# Reading a nanobody interface with pyruvate carboxylase subunit B

The starting design is a 113-residue nanobody modelled against strands and loops of its target, pyruvate carboxylase subunit B. The structures and the direction of every binding change are computed, and none is confirmed by measurement.

Target sequence: MTKENGNEIAVKSTMPGIIIKIMVKVGEKVNEGDVTAILESMKMENDVKSPISGKVTRIFVKEDDTVNLDDILMIIKS

Starting design: QVQLVESGGGLVQPGRSLRLSCAASGYTISTKLMAWYRQAPGKQRELVASINSNGHTDYADSVKGRFTISRDNGKNTVYLQMNSLKPEDTAVYYCNVNLSDYWGQGTQVTVSS

In silico complex, binder last:
């Protein structure tokens, strides 16, 4: 699997934090800008949005996971 | 210099088990998403199992319940326990770090009567 495929994009964490909620399921269609997960960072909730429209094919995290900047959360295929 | 070395493949009969290992050197895996992919002749690479730094695992439907991914951060090694092997599991298996573009030689698993 290559990153330059254009068909698949990793949704990555934008900051260190804790996954509060996963807003999508594998197989679900999403639009660019849709909220895919909610992070808690510094006691604030932060939306992690899909960078493209497509279908969620894999999810690599669950609620209560600790994540760092740029950790891969899920894959969206357009 | 990062190296990922897969081992443990072989020729086995259907219903048997194999355990694959992926030893990493030059790189610490404890904070990384680790994965096993496989590629059968004429097919695209398939992500079969992943384990994140928190220990959360995910599996392709075709292997769920039969394969188990694990990690030993002290040995900088990732494993794939493959039970109840079927002919359709025949492939070259690759270890991967953080869904990167780096691919080693892999290890061949052949399941045949």
């Amino acid at each position: 699997m290559t990153k330059e495929n254009g068909n698949e994009i990793a949704v990555k964490s934008t900051m260190p934090g804790i996954i509060i909620k996963i807003m999508v399921k594998v197989g679900e269609k999403v639009n660019e800008g849709d909220v895919t997960a909610i992070l808690e960072s510094m006691k604030m909730e932060n939306d992690v949005k899909s960078p493209i429209s497509g279908k969620v094919t894999r999810i690599f995290v669950k609620e209560d996971d600790t994540v760092n900047l740029d950790d891969i959360l899920m894959i969206i295929k357009s | 210099q990062v190296q990922l070395v897969e081992s443990g493949g072989g020729l086995v009969q259907p219903g048997r088990s194999l355990r694959l290992s992926c030893a990493a050197s030059g790189y610490t895996i404890s904070t990384k998403l680790m994965a096993w992919y496989r590629q059968a002749p004429g097919k695209q690479r398939e992500l079969v199992a992943s384990i994140n730094s928190n220990g959360h695992t995910d599996y392709a439907d075709s292997v769920k319940g039969r394969f188990t991914i694990s990690r030993d951060n002290g040995k900088n090694t990732v494993y794939l326990q493959m039970n109840s092997l079927k002919p359709e599991d025949t492939a070259v298996y690759y270890c991967n770090v953080n869904l990167s573009d780096y691919w080693g030689q892999g290890t061949q698993v052949t399941v045949s009567s």

Numbering runs sequentially along each chain, without an antibody scheme. Residues belong to the binder unless marked as the target's.

The nanobody gathers around the aromatic ring of target F60, touching it with L33 in CDR1, framework L47, S50 and H56 in CDR2, and L99 in CDR3. Target I72 and I75 extend this hydrophobic patch. Around it, N52 and N54 make hydrogen bonds, and D58 forms a salt bridge with target R58. Each variant is made from the best design so far and compared with it.

## The CDR3 edge and position 34

S100 in CDR3 only grazes target M1. What happens when S100A removes its hydroxyl?

Result: Predicted binding is about the same, and the substitution is not kept. A100 has no lasting target contact, and the hydroxyl appears dispensable.

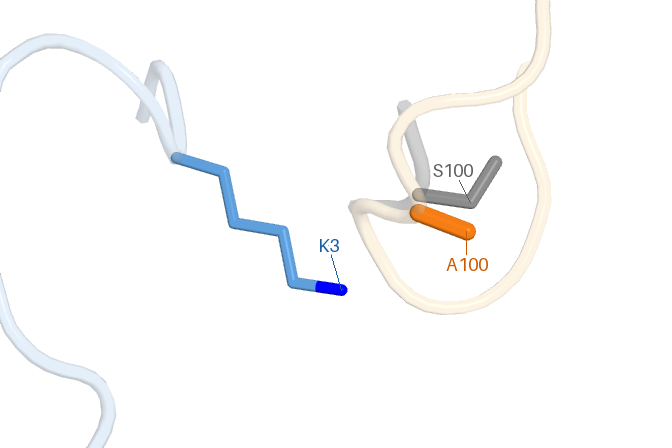
S100A is shown near target K3, with the old side chain gray, the new one orange and the target blue. Only one of the repeated predictions is pictured each time, with dashes for its possible hydrogen bonds; the text follows the consensus of the predictions, so the two can differ.

M34 in CDR1 makes no steady contact with the target. Does the smaller, more polar side chain of M34T matter?

Result: The variant comes out about level in the prediction and is set aside. T34 also stays off the target. N98 gains a hydrogen bond to the target D70 backbone and packing against target I72, without evident benefit.

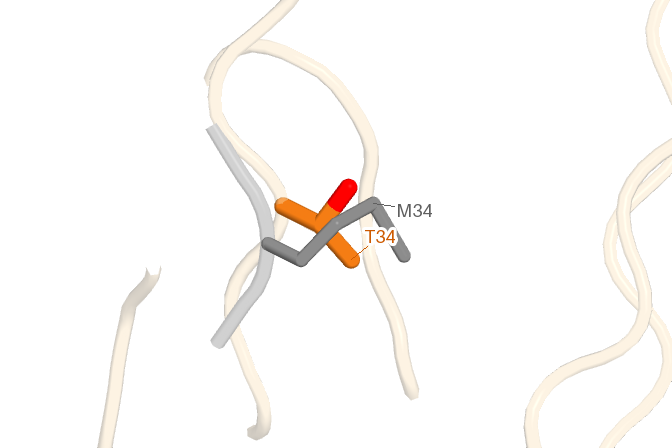
M34T is shown with no target residue close enough to draw.

D101 in CDR3 brushes target M1 and T2. How does D101F, trading a charge for an aromatic ring, fare?

Result: It is a poorer predicted binder. F101 only skims target E4, so the ring may be left exposed without a hydrophobic partner.

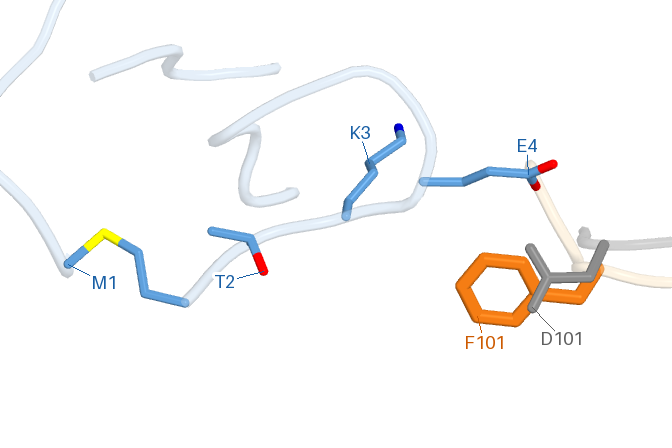
D101F is shown with target M1, T2, K3 and E4.

Back at M34, which has no regular target partner, what does the branched hydrocarbon of M34V do?

Result: Predicted binding is weaker. V34 stays clear of the target, but L47 loses its packing against target R58. The effect seems indirect, and the contacts do not explain why similarly shaped threonine is tolerated.

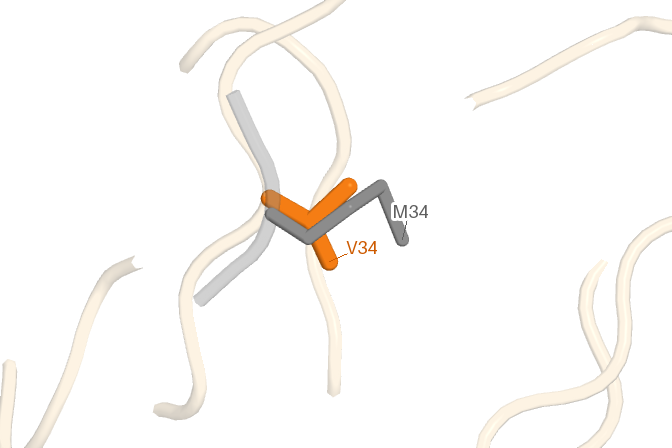
M34V is shown with no target residue within drawing range.

## CDR2 and the neighboring loops

N52 hydrogen-bonds to target D65 and the target F60 backbone, while N54 rests on target D65 and bonds to the target T66 backbone. N98 grazes target I72, and D101 target M1 and T2. What follows from N52D+N54S+N98G+D101S?

Result: The variant comes out far behind in the prediction, with no reliable placement on the target. D52 may repel target D65, although no single substitution can be blamed.

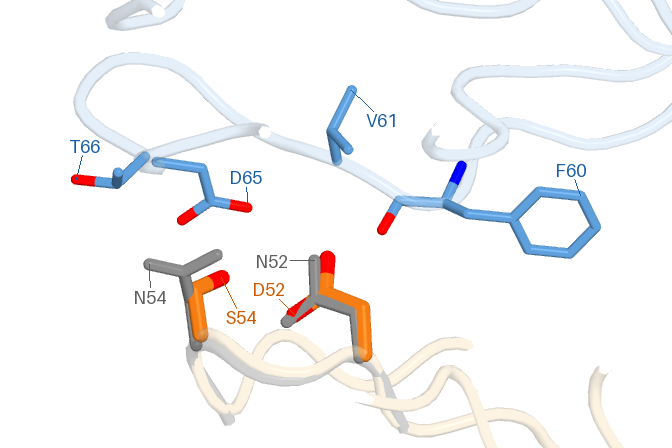
N52D and N54S are overlaid on the earlier design's pose, with target F60, V61, D65 and T66.

S53 lies between the CDR2 asparagines without a steady partner. What does the long, positive side chain of S53R change?

Result: This is a better predicted binder and becomes the best design so far. R53 forms a salt bridge with target D71, probably because arginine spans a gap that serine cannot.

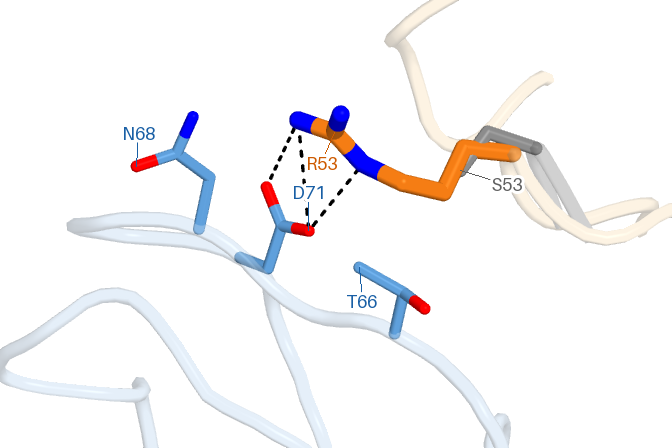
S53R is shown with target T66, N68 and D71.

T31 brushes target D71, R53 pairs with it, N54 engages target D65 and T66, and L99 lies against target F60, I72 and I75. How does T31Q+R53T+N54H+L99F compare?

Result: Predicted binding is much weaker, and no dependable pose emerges. Threonine cannot keep the salt bridge and phenylalanine may crowd the hydrophobic patch, but their effects are not separated.

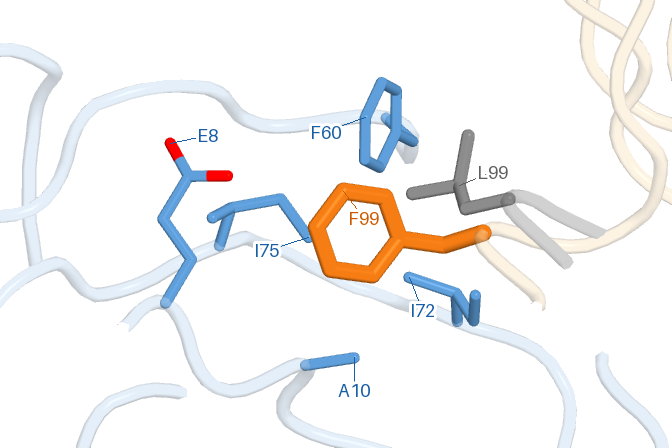
L99F is shown with target E8, A10, F60, I72 and I75.

L33 contacts target F60 and I72, S50 touches target F60, N52 bonds to target F60 and D65, and N98 skims target I72. What comes of the chemically modest L33I+S50A+N52Q+N98S?

Result: The set is computed to be strongly unfavorable, and the binder cannot be confidently placed. Shape and reach may matter around target F60 even when the chemistry stays similar.

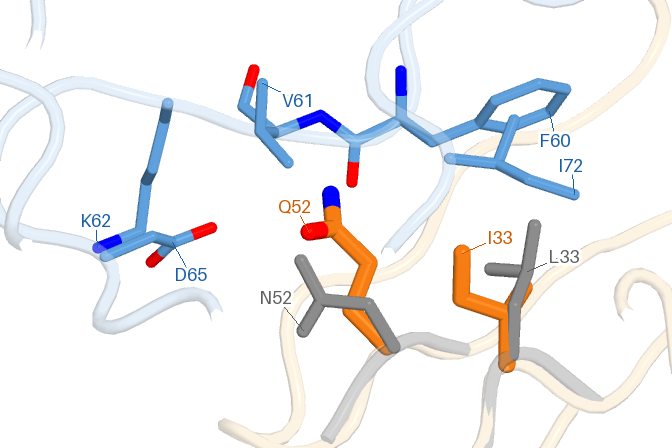
N52Q and L33I are overlaid on the earlier design's pose, with target F60, V61, K62, D65 and I72.

In the design carrying R53, D101 has no persistent target contact. Does removing its charge with D101N make a difference?

Result: Predicted binding is essentially unchanged, so the best design so far stays. N101 merely brushes target K3, suggesting that this charge matters little.

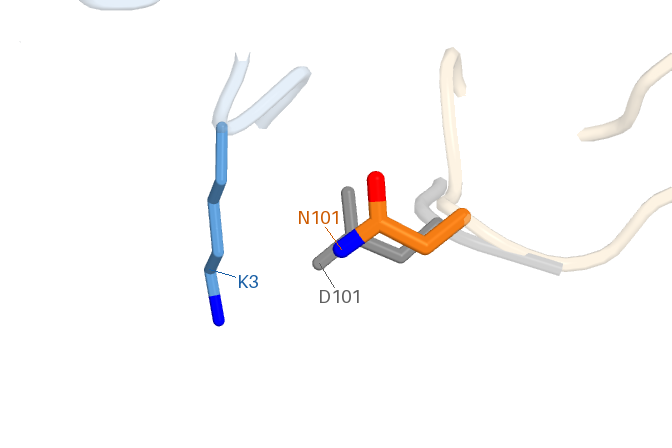
D101N is shown with target K3.

## The hydrophobic patch and its rim

H56 lies along target F60, V61 and K62, N98 grazes target I72, and M34 and D101 lack steady partners. What does M34T+H56Y+N98Q+D101N do?

Result: The variant comes out ahead in the prediction, and all four substitutions are carried forward with R53. Y56 keeps the histidine's partners, while Q98 hydrogen-bonds to the target D70 backbone and packs against target I72. T34 stays off the target, and N101 skims target M1.

M34T and D101N were each neutral alone, which points toward Y56, Q98 or a combined effect. Q98 cannot simply take the credit, since N98 made the same contacts in the M34T variant without a gain.

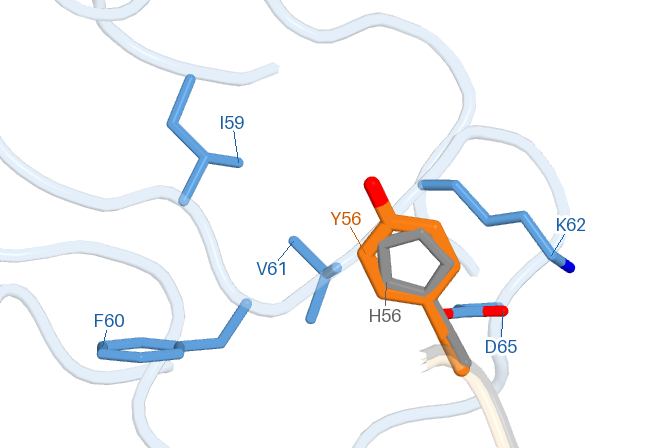
H56Y is shown with target I59, F60, V61, K62 and D65.

L99 sits against target F60, I72 and I75. How does L99Q, similar in size but polar, fare?

Result: It is expected to be a much weaker binder. Q99 still reaches target I72 and I75 but loses target F60. An amide is probably a poor match for side chains that offer it no hydrogen bonds.

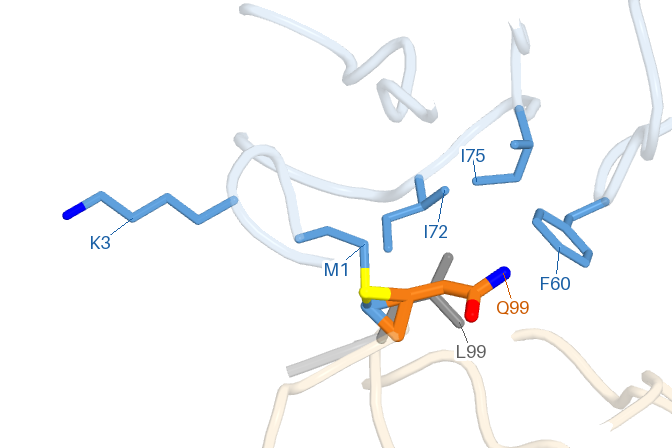
L99Q is shown with target M1, K3, F60, I72 and I75.

L33 rests on target F60 and I72, while T31, Y59 and N101 lightly touch target D71, R58 and M1, respectively. What is the effect of T31N+L33M+Y59E+N101W?

Result: Predicted binding is far weaker. M33 and E59 keep their predecessors' contacts, and N31 and W101 have no steady ones. K32 even gains a salt bridge with target D71 and a hydrogen bond to the target L69 backbone, so the contacts do not explain the drop.

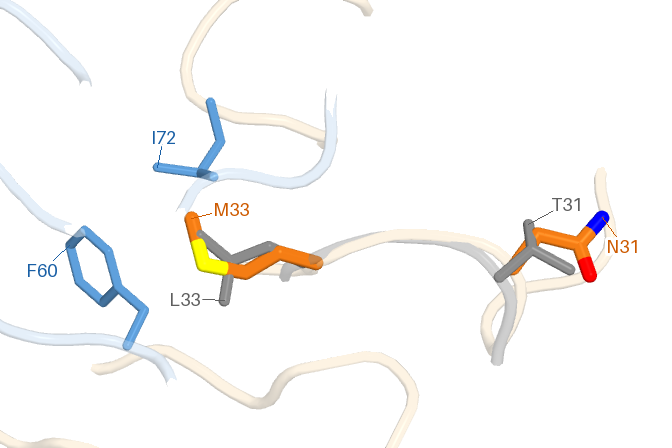
L33M and T31N are shown with target F60 and I72.

R53 pairs with target D71, N101 brushes target M1, and T28 and T34 have no regular partners. Where does T28S+T34I+R53S+N101D land?

Result: It falls far behind in the prediction. S53 only grazes target D71, Q98 loses its hold on target D70 and I72, and N54 loses packing against target T66. D101 now touches and hydrogen-bonds to target T2. Given the earlier S53R result, the missing salt bridge likely accounts for part of the loss.

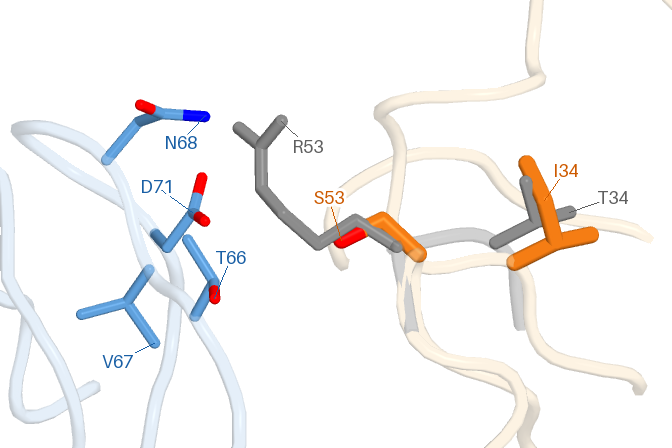
R53S and T34I are shown with target T66, V67, N68 and D71.

## Polar contacts around target F60

The binder's D58 forms a salt bridge with target R58. What happens when D58W offers that arginine an aromatic ring?

Result: The substitution is computed to be highly unfavorable, leaving no trustworthy pose. Tryptophan can stack against arginine, but here the lost charge pair, the added bulk or both seem to dominate.

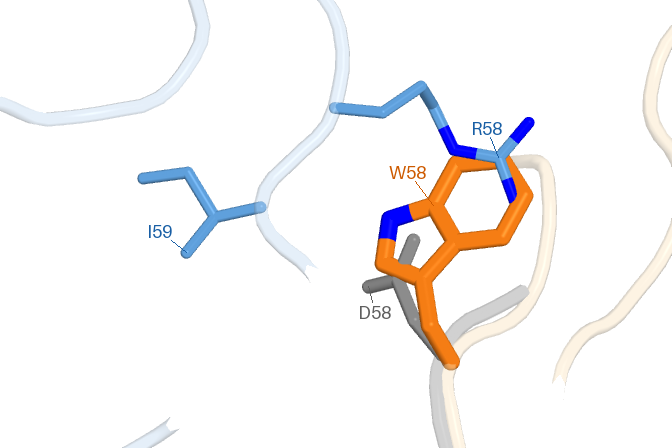
D58W is overlaid on the earlier design's pose, with target R58 and I59.

Y56 covers target F60, V61 and K62, N101 skims target M1, and T28 and K32 make no lasting contact. How does T28P+K32Y+Y56H+N101D compare?

Result: This is a much poorer predicted binder. H56 touches target K62 and hydrogen-bonds to target D65, but no longer covers target F60 or V61. N54 loses packing against target T66, and P28, Y32 and D101 lack steady partners. Reduced packing may contribute, as may a proline-induced change in CDR1.

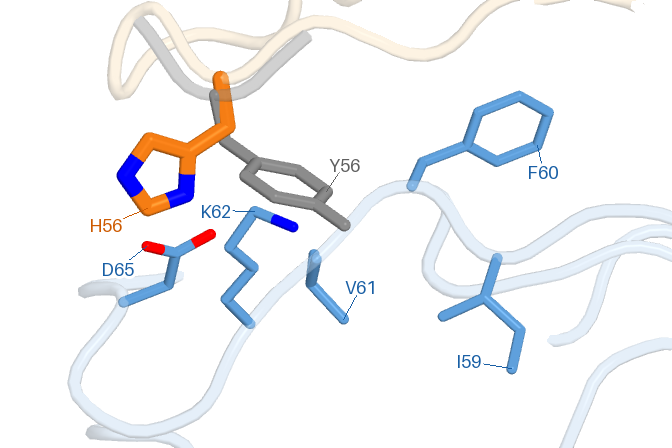
Y56H is shown with target I59, F60, V61, K62 and D65.

N54 lies against target D65 and T66 and hydrogen-bonds to the latter's backbone. What does the longer, nonpolar side chain of N54M bring?

Result: Predicted binding is weaker. M54 retains only the packing against target D65. N52 loses its bond to that residue, and L47 and S50 come off target F60. R53 gains contacts with target T66 and N68, and Y56 with target D65, but these apparently cannot replace the network that asparagine supports.

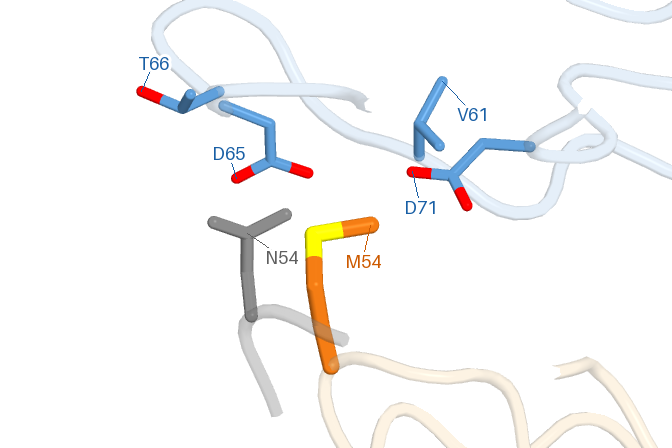
N54M is shown with target V61, D65, T66 and D71.

N52 bonds to target F60 and D65, Y56 spans target F60 to K62, D58 pairs with target R58, and N101 grazes target M1. What follows from N52W+Y56A+D58N+N101L?

Result: The variant is expected to bind far more weakly, and its position on the target is uncertain. Altering a hydrogen-bonding amide, a packing ring and a charge together probably removes too much support, though each one's share is unknown.

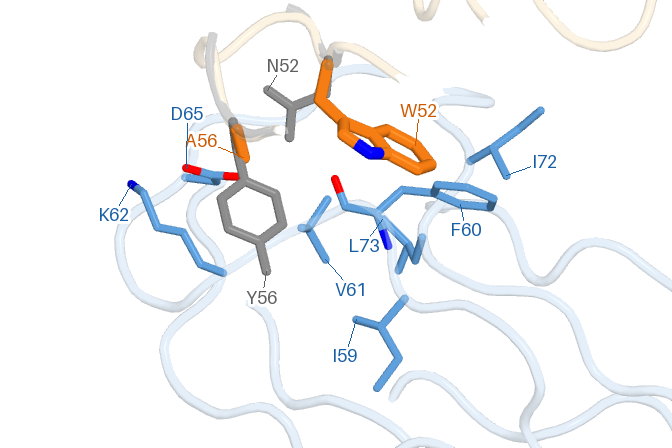
N52W and Y56A are overlaid on the earlier design's pose, with target residues including F60, V61, K62 and D65.

Q98 hydrogen-bonds to the target D70 backbone and leans on target I72. How does the aromatic substitution Q98Y fare beside the hydrophobic patch?

Result: It comes out far behind in the prediction. Y98 packs against target F60, I72 and I75, and R53 gains contact with target N68. However, the backbone bond disappears and L99 loses target F60 and I75, suggesting that tyrosine competes for surface the leucine already covers.

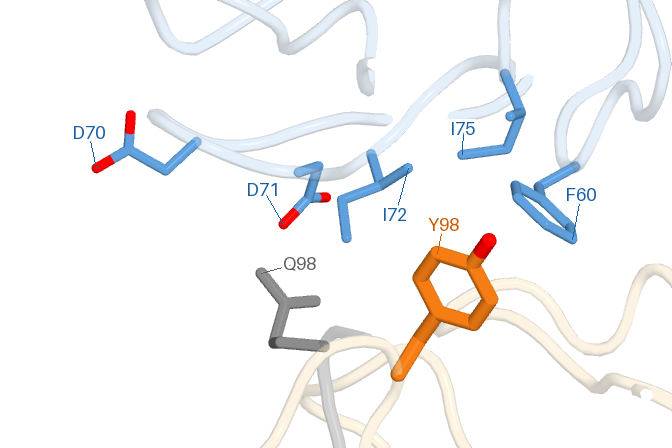
Q98Y is shown with target F60, D70, D71, I72 and I75.

S50 touches target F60, close to target R58. What does a negative charge do here, in S50D?

Result: Predicted binding is much weaker. D50 still touches target F60 and forms a salt bridge with target R58, but that arginine loses its bridge to D58 and its backbone hydrogen bond with L47. Q98 also loses its bond to target D70. The new pair seems to displace a better arrangement.

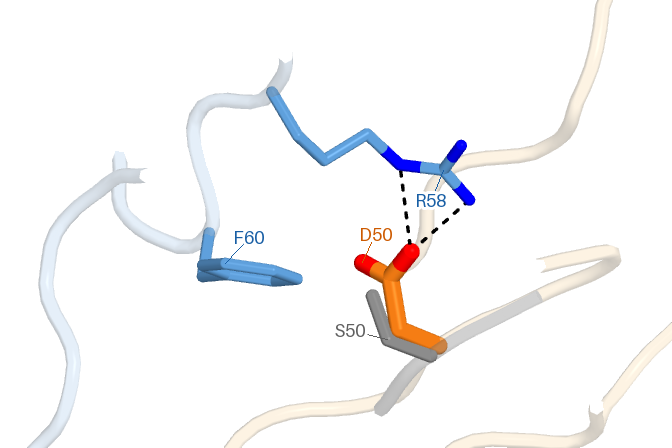
S50D is shown with target R58 and F60.

## The interface as a whole

The best design overall carries M34T+S53R+H56Y+N98Q+D101N. It is a far better predicted binder than the starting design, and its interface is modelled with confidence.

Final design: QVQLVESGGGLVQPGRSLRLSCAASGYTISTKLTAWYRQAPGKQRELVASINRNGYTDYADSVKGRFTISRDNGKNTVYLQMNSLKPEDTAVYYCNVQLSNYWGQGTQVTVSS

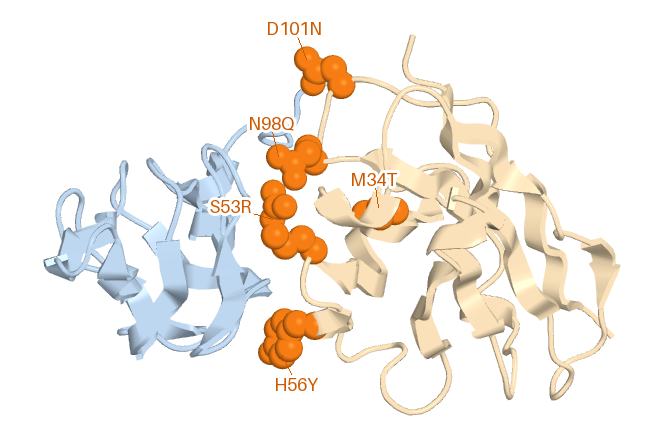
The whole final complex is shown with the target pale blue, the binder pale orange and side chains that differ from the start as orange spheres.

The predictions favor a fitted hydrophobic cover over target F60, I72 and I75. Leucines at 33, 47 and 99 provide it, alongside a small, uncharged serine at 50 and an aromatic ring at 56, tyrosine in the best design. Among the leucines, only L99 is tested by a single substitution.

Around that center, they favor matched polar partners: arginine at 53 for target D71, aspartate at 58 for target R58, and asparagines at 52 and 54 for target D65 and the nearby backbone. Glutamine at 98 reaches the target D70 backbone, although R53 is the only gain isolated by a single substitution. Positions 34, 100 and 101 tolerate some modest changes, but valine at 34 and phenylalanine at 101 are disfavored.

The predictions argue against a polar side chain at 99, an acid at 50, large rings at 58 or 98, and a nonpolar replacement at 54. They favor reaching an unused partner at the rim while leaving the contacts around target F60 in place.